Antibody variants against a lactoylglutathione lyase family enzyme

The target is a catechol 2,3-dioxygenase-like lactoylglutathione lyase family enzyme from Alphaproteobacteria: MKRAFTNILTDDVDGTASFYESLLGLRRSGDFGWFVLLAHPDMPAFELGVLDNSHETIPSGHDALPGGTMLTFVVDAVEAIHKTASELGVEIVQAPTDLSYGQRRVLLRDPNGTLVDVSAPIR

The starting binder is an antibody Fv: VH: QVQLVQSGAEVKKPGASVKVSCKASGYTSTKNTAHWVRQAPGQGLEWMGYITVGIGITKYAPRLQDRVTMTRDTSTSTVYMELSSLRSEDTAVYYCARQDKKDRLYWGQGTTVTVSS VL: DVVMTQSPLSLPVTLGQPASISCKSSQSVPKILGLTMLNWFQQRPGQSPRRLIKWASKRDSGVPDRFSGSGSGTDFTLKISRVEAEDVGVYYCMQEGQFSWTFGQGTRLEIK

Co-folded model of the target and the binder:
Amino acid sequence: MKRAFTNILTDDVDGTASFYESLLGLRRSGDFGWFVLLAHPDMPAFELGVLDNSHETIPSGHDALPGGTMLTFVVDAVEAIHKTASELGVEIVQAPTDLSYGQRRVLLRDPNGTLVDVSAPIR
Amino acid sequence: QVQLVQSGAEVKKPGASVKVSCKASGYTSTKNTAHWVRQAPGQGLEWMGYITVGIGITKYAPRLQDRVTMTRDTSTSTVYMELSSLRSEDTAVYYCARQDKKDRLYWGQGTTVTVSS
Amino acid sequence: DVVMTQSPLSLPVTLGQPASISCKSSQSVPKILGLTMLNWFQQRPGQSPRRLIKWASKRDSGVPDRFSGSGSGTDFTLKISRVEAEDVGVYYCMQEGQFSWTFGQGTRLEIK
Repeated sequence: MKRAFTNILTDDVDGTASFYESLLGLRRSGDFGWFVLLAHPDMPAFELGVLDNSHETIPSGHDALPGGTMLTFVVDAVEAIHKTASELGVEIVQAPTDLSYGQRRVLLRDPNGTLVDVSAPIR
Repeated sequence: QVQLVQSGAEVKKPGASVKVSCKASGYTSTKNTAHWVRQAPGQGLEWMGYITVGIGITKYAPRLQDRVTMTRDTSTSTVYMELSSLRSEDTAVYYCARQDKKDRLYWGQGTTVTVSS
Repeated sequence: DVVMTQSPLSLPVTLGQPASISCKSSQSVPKILGLTMLNWFQQRPGQSPRRLIKWASKRDSGVPDRFSGSGSGTDFTLKISRVEAEDVGVYYCMQEGQFSWTFGQGTRLEIK
């Protein structure tokens, strides 16, 4: 295996990429219009793809928006991200909540309906 | 049918600015990118930069970064390229190229900009 | 900085004969989702550029099958199996980088 990463299929590549850039500090490492590659400077092996679901390489009937997936990002504290999400009008599925497995989580929804778990250790 | 129509030819003096428009007509995705490419007389193609039409993210060629500005008006499906501090070396045909979300590539007819003293 | 070098720069061809144009990149051409981001364009006299080949070898829609592309890594070739009068023009290779396009200097195809 040489490389692995997730592609988010979407009908709004720029909006989806901007969501992760604005909230989680990801940066574009490539932009081809129909495909954006996101990276984080502090995590050199991390990649997240944002791929237009109408691109000709995607077979007919396999262009659905993401479902049954939750993306998890572990951060130092969730409150700053929760505040930024509120200011940007991002859907907040669950306000910051302390969970029994020792994490404080805010649960967001990206522009495509994907759940985004932003968590920090309870101190 | 997607068609890209650019604004008409311009004659400018050194030090002036020029703003070229590129309007899409027919069915287009609102989420495509637009590139600008120029061609000096008898020369090859030079990439100038791009703008994403939906959100307006821009990237410019480093040689032009201080002089070029790209904008868009989503209500009219129009993108703009403005080049300031014009020099005689900026005499060229300026093309817009728009890439739709299915990676189809469309070109405008070109806009001749002449910079002469 | 990526440099795309074409050869020859001028290509006189007898009508009906094959033509071949080479494009060399100073660095390996990126692969994005398994696709080699190398394109070929045609510019007929007085016209806008037109993409012929994308992904090194895939003909764009409406492009005649006498045009074919090949290559990988740094070395790429455009072939025209039988040159027709309408093929007169300048041919460019172009690499799609992470944020930018880089064109070769062009190859002028002329009929003898």

The site centres on two target stretches. Arg28 to Phe35 includes acidic Asp31 and the aromatic Phe32, Trp34 and Phe35, while Leu51 to Thr57 is mostly polar and includes Asp52 and Glu56. Target Asp11, Asp12 and Asp14 add further negative charge.

All structures and binding effects here come from computational prediction, not laboratory measurement. Numbering is sequential along each chain, and each variant is compared with the template, the best design so far.

Problem. Heavy-chain Thr52, in CDR-H2, rests against target Asp14 and hydrogen-bonds to it. Does Thr52→Tyr damage the interface?

Solution. Yes, predicted binding suffers greatly. The variant cannot be placed reliably on the target, so no contacts explain the loss. The ring may be too large for this position.

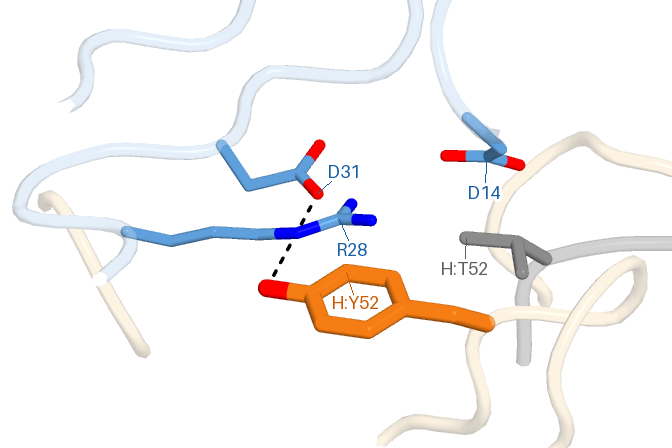
Heavy-chain Thr52→Tyr, with the old side chain gray, the new one orange, and target Asp14, Arg28 and Asp31 blue. Here and below, any dashes link polar atoms that lie close in one sampled model; a bond that most other predictions lack is treated as absent in the text.

Problem. Heavy-chain Lys102, in CDR-H3, lies against target Ser54. Does Lys102→Tyr help or hurt?

Solution. It hurts predicted binding badly. Again no dependable complex emerges, leaving added bulk or lost positive charge near an acidic surface as guesses.

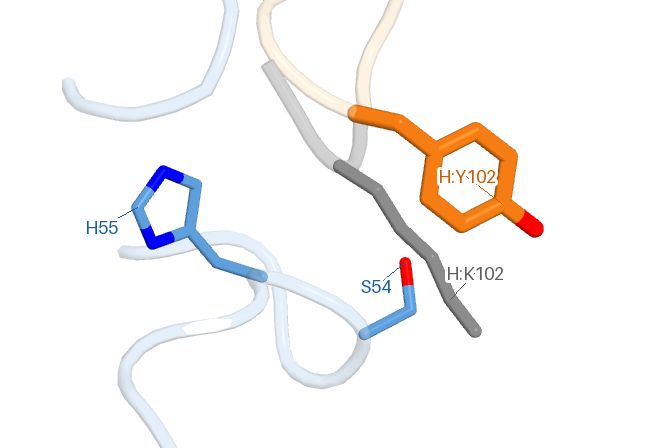
Heavy-chain Lys102→Tyr with target Ser54 and His55.

Problem. Heavy-chain Thr33, in CDR-H1, only grazes target Gly33. How would Thr33→His change the interaction?

Solution. It is predicted to strengthen it, and this variant becomes the template. The histidine contacts target Asp31 and Gly33 and hydrogen-bonds to Asp31, probably because it reaches farther than threonine. Heavy-chain Lys101 also gains hydrogen bonds to target Asp11 and Ser54, while leaving Asp52.

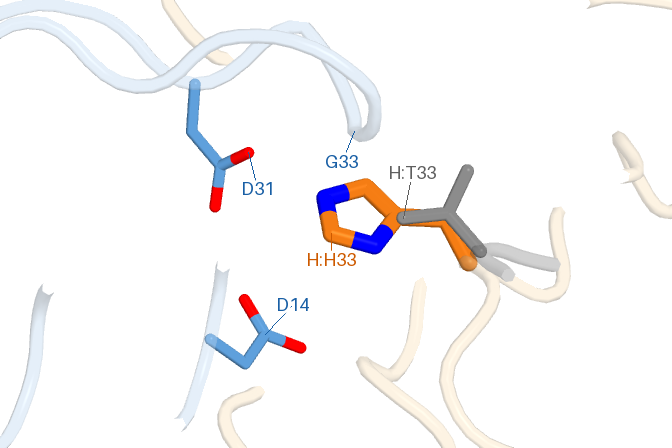
Heavy-chain Thr33→His with target Asp14, Asp31 and Gly33.

Problem. Light-chain Phe99, in CDR-L3, lies along the target strand from Arg28 to Asp31. How does Phe99→Met alter recognition?

Solution. Modelled recognition worsens. Methionine touches only target Gly30, and neighbouring light-chain Gln98 loses its packing there. A flat ring seems to cover this strand better than a flexible chain.

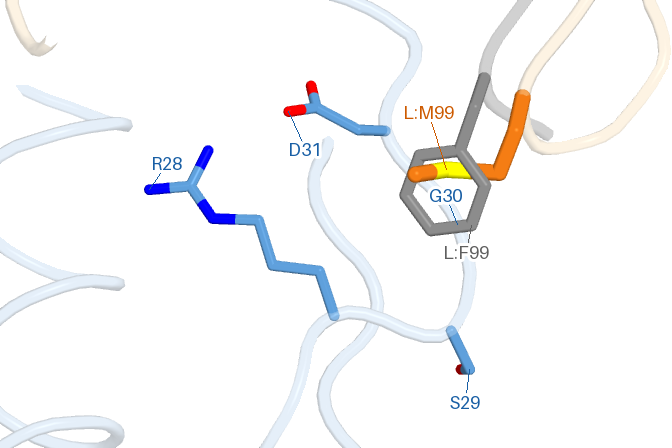
Light-chain Phe99→Met with target Arg28, Ser29, Gly30 and Asp31.

Problem. Heavy-chain Ile55, in CDR-H2, leans on target Asp14. If Ile55→Tyr were the only difference from the template, would binding remain the same?

Solution. Yes, predicted binding stays about the same, and the template is kept. Tyrosine touches target Gly15 as well as Asp14, to no evident benefit.

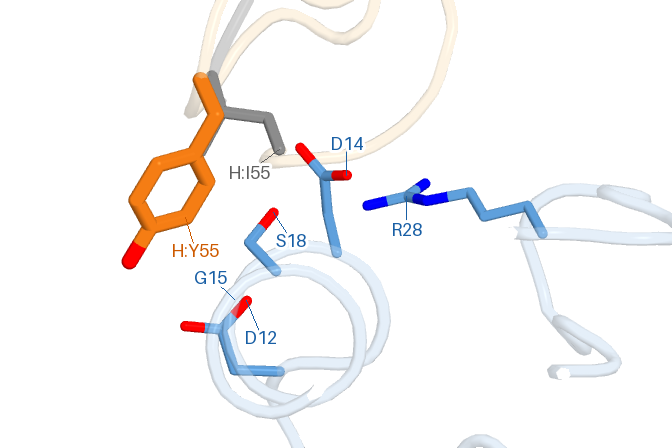
Heavy-chain Ile55→Tyr with target Asp12, Asp14, Gly15, Ser18 and Arg28.

Problem. Heavy-chain Asp103, in CDR-H3, sits close to target Glu56. State how Asp103→Phe alters the interaction.

Solution. The computed interaction is enhanced, giving a new template. Phenylalanine settles against target Trp34, Asp52 and His55. Heavy-chain Lys31 gains a salt bridge to target Asp52, while light-chain Lys58 loses one to target Glu56. The benefit may come from ending the repulsion between two acids, from the new packing, or both.

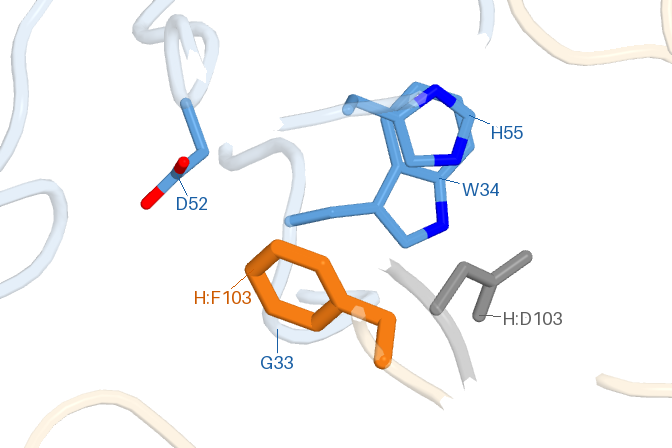
Heavy-chain Asp103→Phe with target Gly33, Trp34, Asp52 and His55.

Problem. Heavy-chain Thr52 touches target Asp14, and heavy-chain Phe103 touches target Trp34, Asp52 and His55. Does Thr52→Glu + Phe103→Tyr damage the interface?

Solution. Yes, binding is expected to suffer severely. Tyrosine keeps the ring's contacts and adds a hydrogen bond to target Asp52, although heavy-chain Lys31 loses its salt bridge there. Glutamate puts negative charge beside target Asp14. That repulsion is the likelier cause, but neither replacement is tested alone.

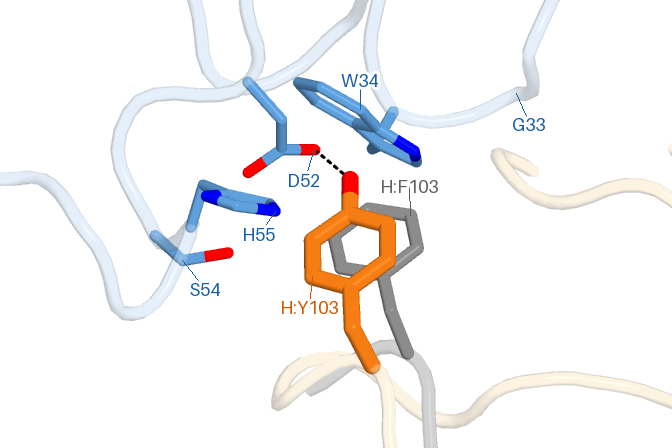
Heavy-chain Phe103→Tyr with target Trp34, Asp52 and His55.

Problem. Light-chain Leu33, in CDR-L1, nestles among target Phe5, Trp34, Phe35 and Leu51. Does Leu33→Val help or hurt?

Solution. It hurts, with a large predicted loss. Valine keeps target Trp34 and Phe35 but misses Phe5 and Leu51, and light-chain Gln98 loses its backbone hydrogen bond to target Asp31. This hydrophobic patch apparently needs leucine's length.

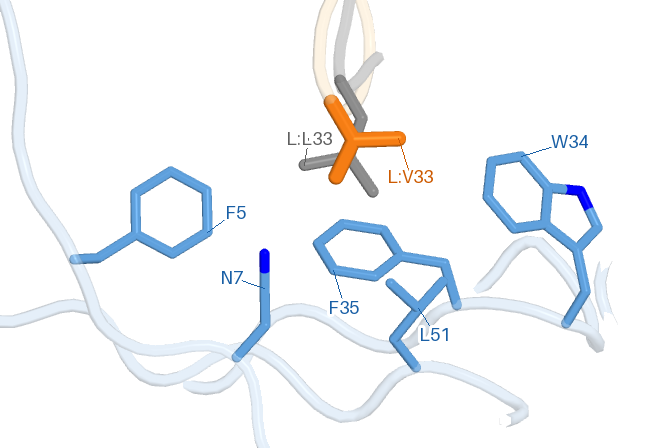
Light-chain Leu33→Val with target Phe5, Trp34, Phe35 and Leu51.

Problem. Light-chain Ile32, in the same loop, contacts target Phe32, Trp34 and Phe35. How would Ile32→Val change the interaction?

Solution. Little change is predicted, and the template stays. Valine reaches all three rings, so isoleucine's extra carbon appears dispensable.

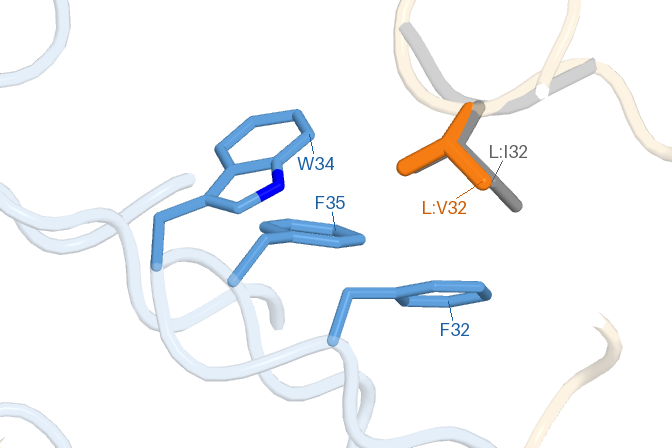
Light-chain Ile32→Val with target Phe32, Trp34 and Phe35.

Problem. Heavy-chain His33 hydrogen-bonds to target Asp31. In the light chain, Met37 of CDR-L1 touches target Phe32 and Trp34, framework Lys54 forms a salt bridge with target Glu56, and Gln98 meets target Gly30 and the Asp31 backbone. How does heavy-chain His33→Ile + light-chain Met37→Leu + light-chain Lys54→Tyr + light-chain Gln98→Leu alter recognition?

Solution. Predicted recognition worsens sharply. Both leucines preserve the earlier contacts, but isoleucine cannot hydrogen-bond to target Asp31, and tyrosine trades the salt bridge for a hydrogen bond and packing. Poorer pairing with the two acids is a plausible cause, though the four effects cannot be separated.

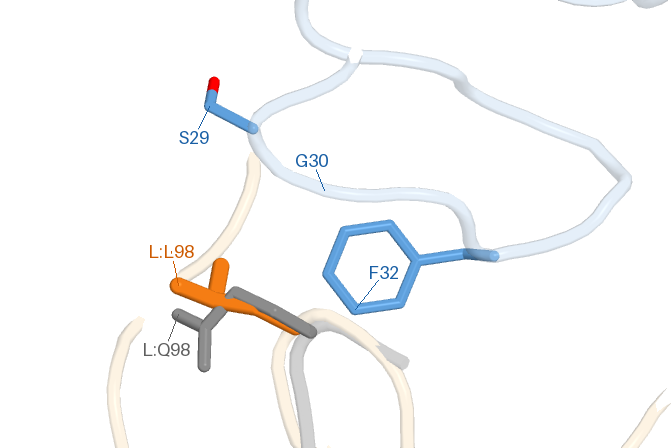
Light-chain Gln98→Leu with target Ser29, Gly30 and Phe32.

Problem. Heavy-chain Gly54, in CDR-H2, makes no lasting target contact, while light-chain Gln98 touches target Gly30 and bonds backbone to backbone with Asp31. If Gly54→Ser + Gln98→Leu were the only differences from the template, would binding remain the same?

Solution. No, it is predicted to increase, and both replacements enter the template. Serine hydrogen-bonds to target Asp14. Leucine adds contact with target Phe32 while keeping Gly30 and the backbone bond, which needs no polar side chain. Either or both could account for the gain.

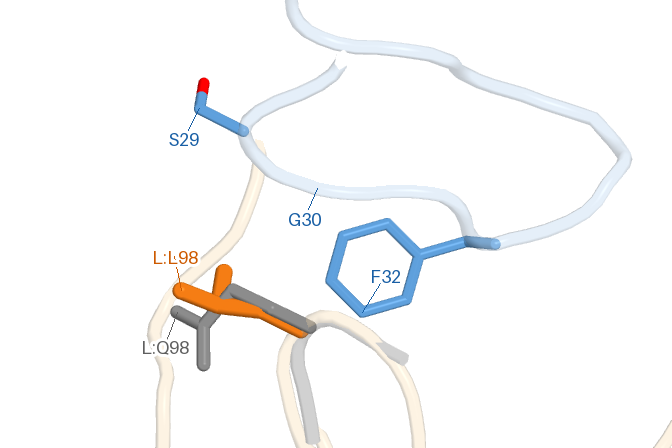
Light-chain Gln98→Leu beside target Ser29, Gly30 and Phe32.

Problem. Light-chain Glu96, in CDR-L3, rests against target Phe32. State how Glu96→Asp alters the interaction.

Solution. The modelled interaction is diminished. The shorter aspartate has the same charge and still touches target Phe32, so the contacts leave this result unexplained.

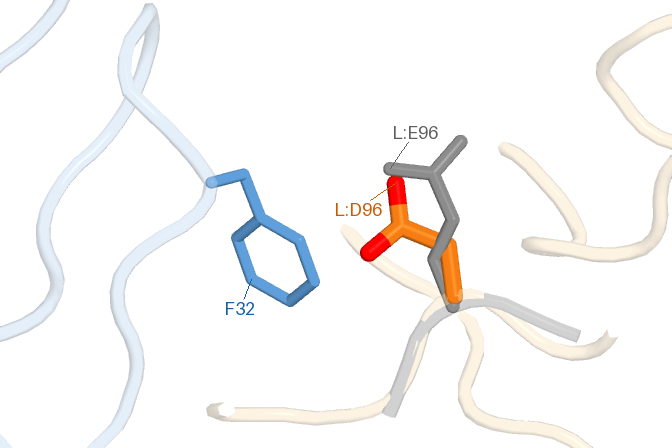
Light-chain Glu96→Asp with target Phe32.

Problem. Light-chain Lys54 pairs its charge with target Glu56. Does Lys54→Gly damage the interface?

Solution. Yes, predicted binding suffers. Glycine makes no consistent target contact, suggesting that the salt bridge matters even though it comes from the framework.

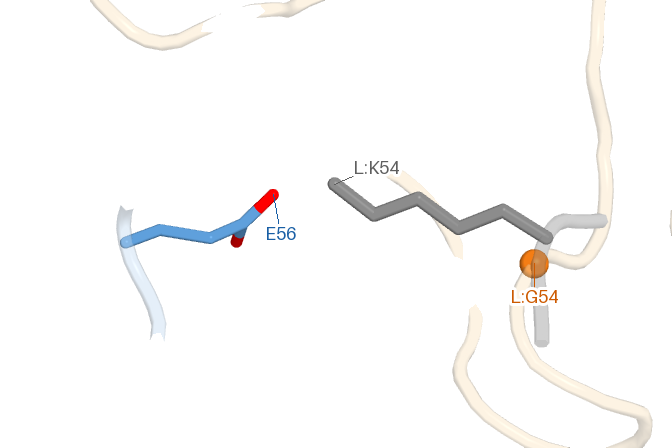
Light-chain Lys54→Gly with target Glu56.

Problem. Heavy-chain Ile57, in CDR-H2, just brushes target Arg28, and light-chain Lys54 pairs with target Glu56. Does Ile57→Val + Lys54→Asn help or hurt?

Solution. It hurts computed binding greatly. Neither new residue holds on to the target, and heavy-chain Lys31 loses its salt bridge to target Asp52. Removing the lysine probably contributes, as with glycine, but valine's share is unknown.

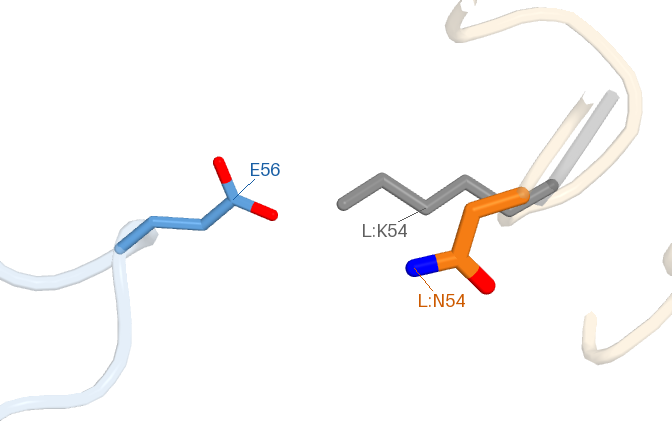
Light-chain Lys54→Asn with target Glu56.

Problem. Heavy-chain Ile57 and Lys101 lightly touch target Arg28 and Ser54, respectively. Heavy-chain Phe103 lies against target Trp34, Asp52 and His55, and light-chain Pro30, in CDR-L1, has no stable contact. How would heavy-chain Ile57→Leu + Lys101→Arg + Phe103→Thr + light-chain Pro30→Leu change the interaction?

Solution. The combination is predicted to strengthen it and becomes the template. From CDR-H3, arginine forms a salt bridge with target Asp52, which heavy-chain Lys31 gives up, hydrogen-bonds to target Asn53 and Ser54, and touches Asp11. Threonine exchanges the ring's packing for a hydrogen bond to target Glu56. Heavy-chain Leu57 rests on target Arg28, and light-chain Leu30 skims target Phe32. Arginine's branched, charged tip seems well suited to this polar stretch, but no single replacement can be credited.

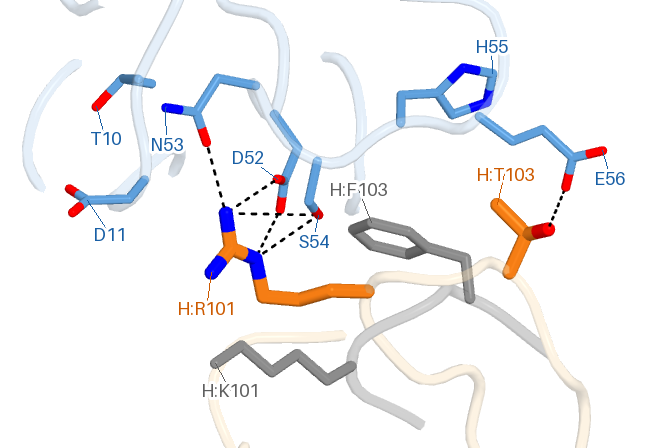
Heavy-chain Lys101→Arg + Phe103→Thr with target Asp11, Asp52, Asn53, Ser54 and Glu56.

Problem. Heavy-chain Ile55 still touches target Asp14, now with heavy-chain Ser54 and Leu57 nearby. How does Ile55→Tyr alter recognition in this template?

Solution. Predicted recognition worsens. Tyrosine contacts target Gly15 and bonds through its backbone to Asp14. Heavy-chain Thr52 gains a hydrogen bond to that aspartate, but heavy-chain Ser54 loses its own, and heavy-chain Leu57 leaves target Arg28. The once neutral replacement probably now disturbs contacts that the earlier template lacks.

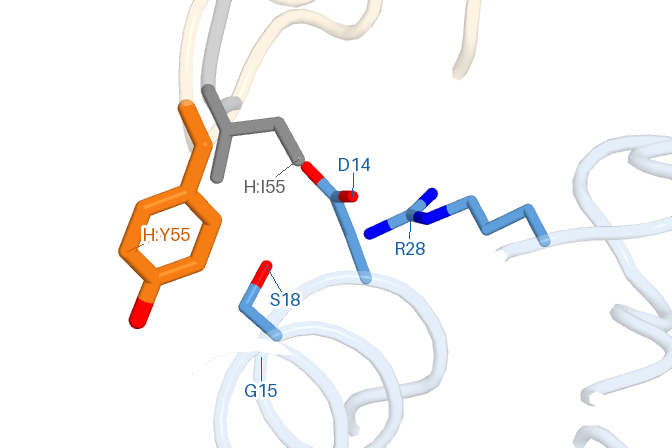
Heavy-chain Ile55→Tyr with target Asp14, Gly15, Ser18 and Arg28.

The best design carries heavy-chain Thr33→His + Gly54→Ser + Ile57→Leu + Lys101→Arg + Asp103→Thr and light-chain Pro30→Leu + Gln98→Leu. Its interface is confidently modelled, and it is predicted to bind far better than the start: VH: QVQLVQSGAEVKKPGASVKVSCKASGYTSTKNHAHWVRQAPGQGLEWMGYITVSIGLTKYAPRLQDRVTMTRDTSTSTVYMELSSLRSEDTAVYYCARQDRKTRLYWGQGTTVTVSS VL: DVVMTQSPLSLPVTLGQPASISCKSSQSVLKILGLTMLNWFQQRPGQSPRRLIKWASKRDSGVPDRFSGSGSGTDFTLKISRVEAEDVGVYYCMQEGLFSWTFGQGTRLEIK

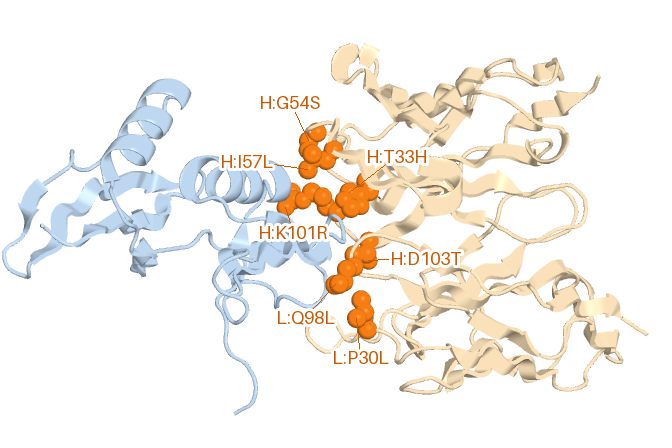
The final complex, with the target pale blue, the binder pale orange, and side chains that differ from the start as orange spheres.

Against the target's acids, the predictions favor hydrogen-bond donors and positive charges: heavy-chain His33 for Asp31, heavy-chain Ser54 for Asp14, heavy-chain Arg101 for Asp52, and heavy-chain Thr103 and light-chain Lys54 for Glu56. Of these, only the histidine and lysine are supported by single replacements. The predictions also favor light-chain Leu33 reaching into the hydrophobic patch and the ring of light-chain Phe99 covering the strand, while light-chain position 32 accepts isoleucine or valine.

They argue against placing acids beside target Glu56 and probably Asp14, shortening light-chain Leu33 or Glu96, and removing the charge of light-chain Lys54. Tyrosine is disfavored at heavy-chain positions 52 and 102, and at heavy-chain position 55 once its neighbours make contacts of their own.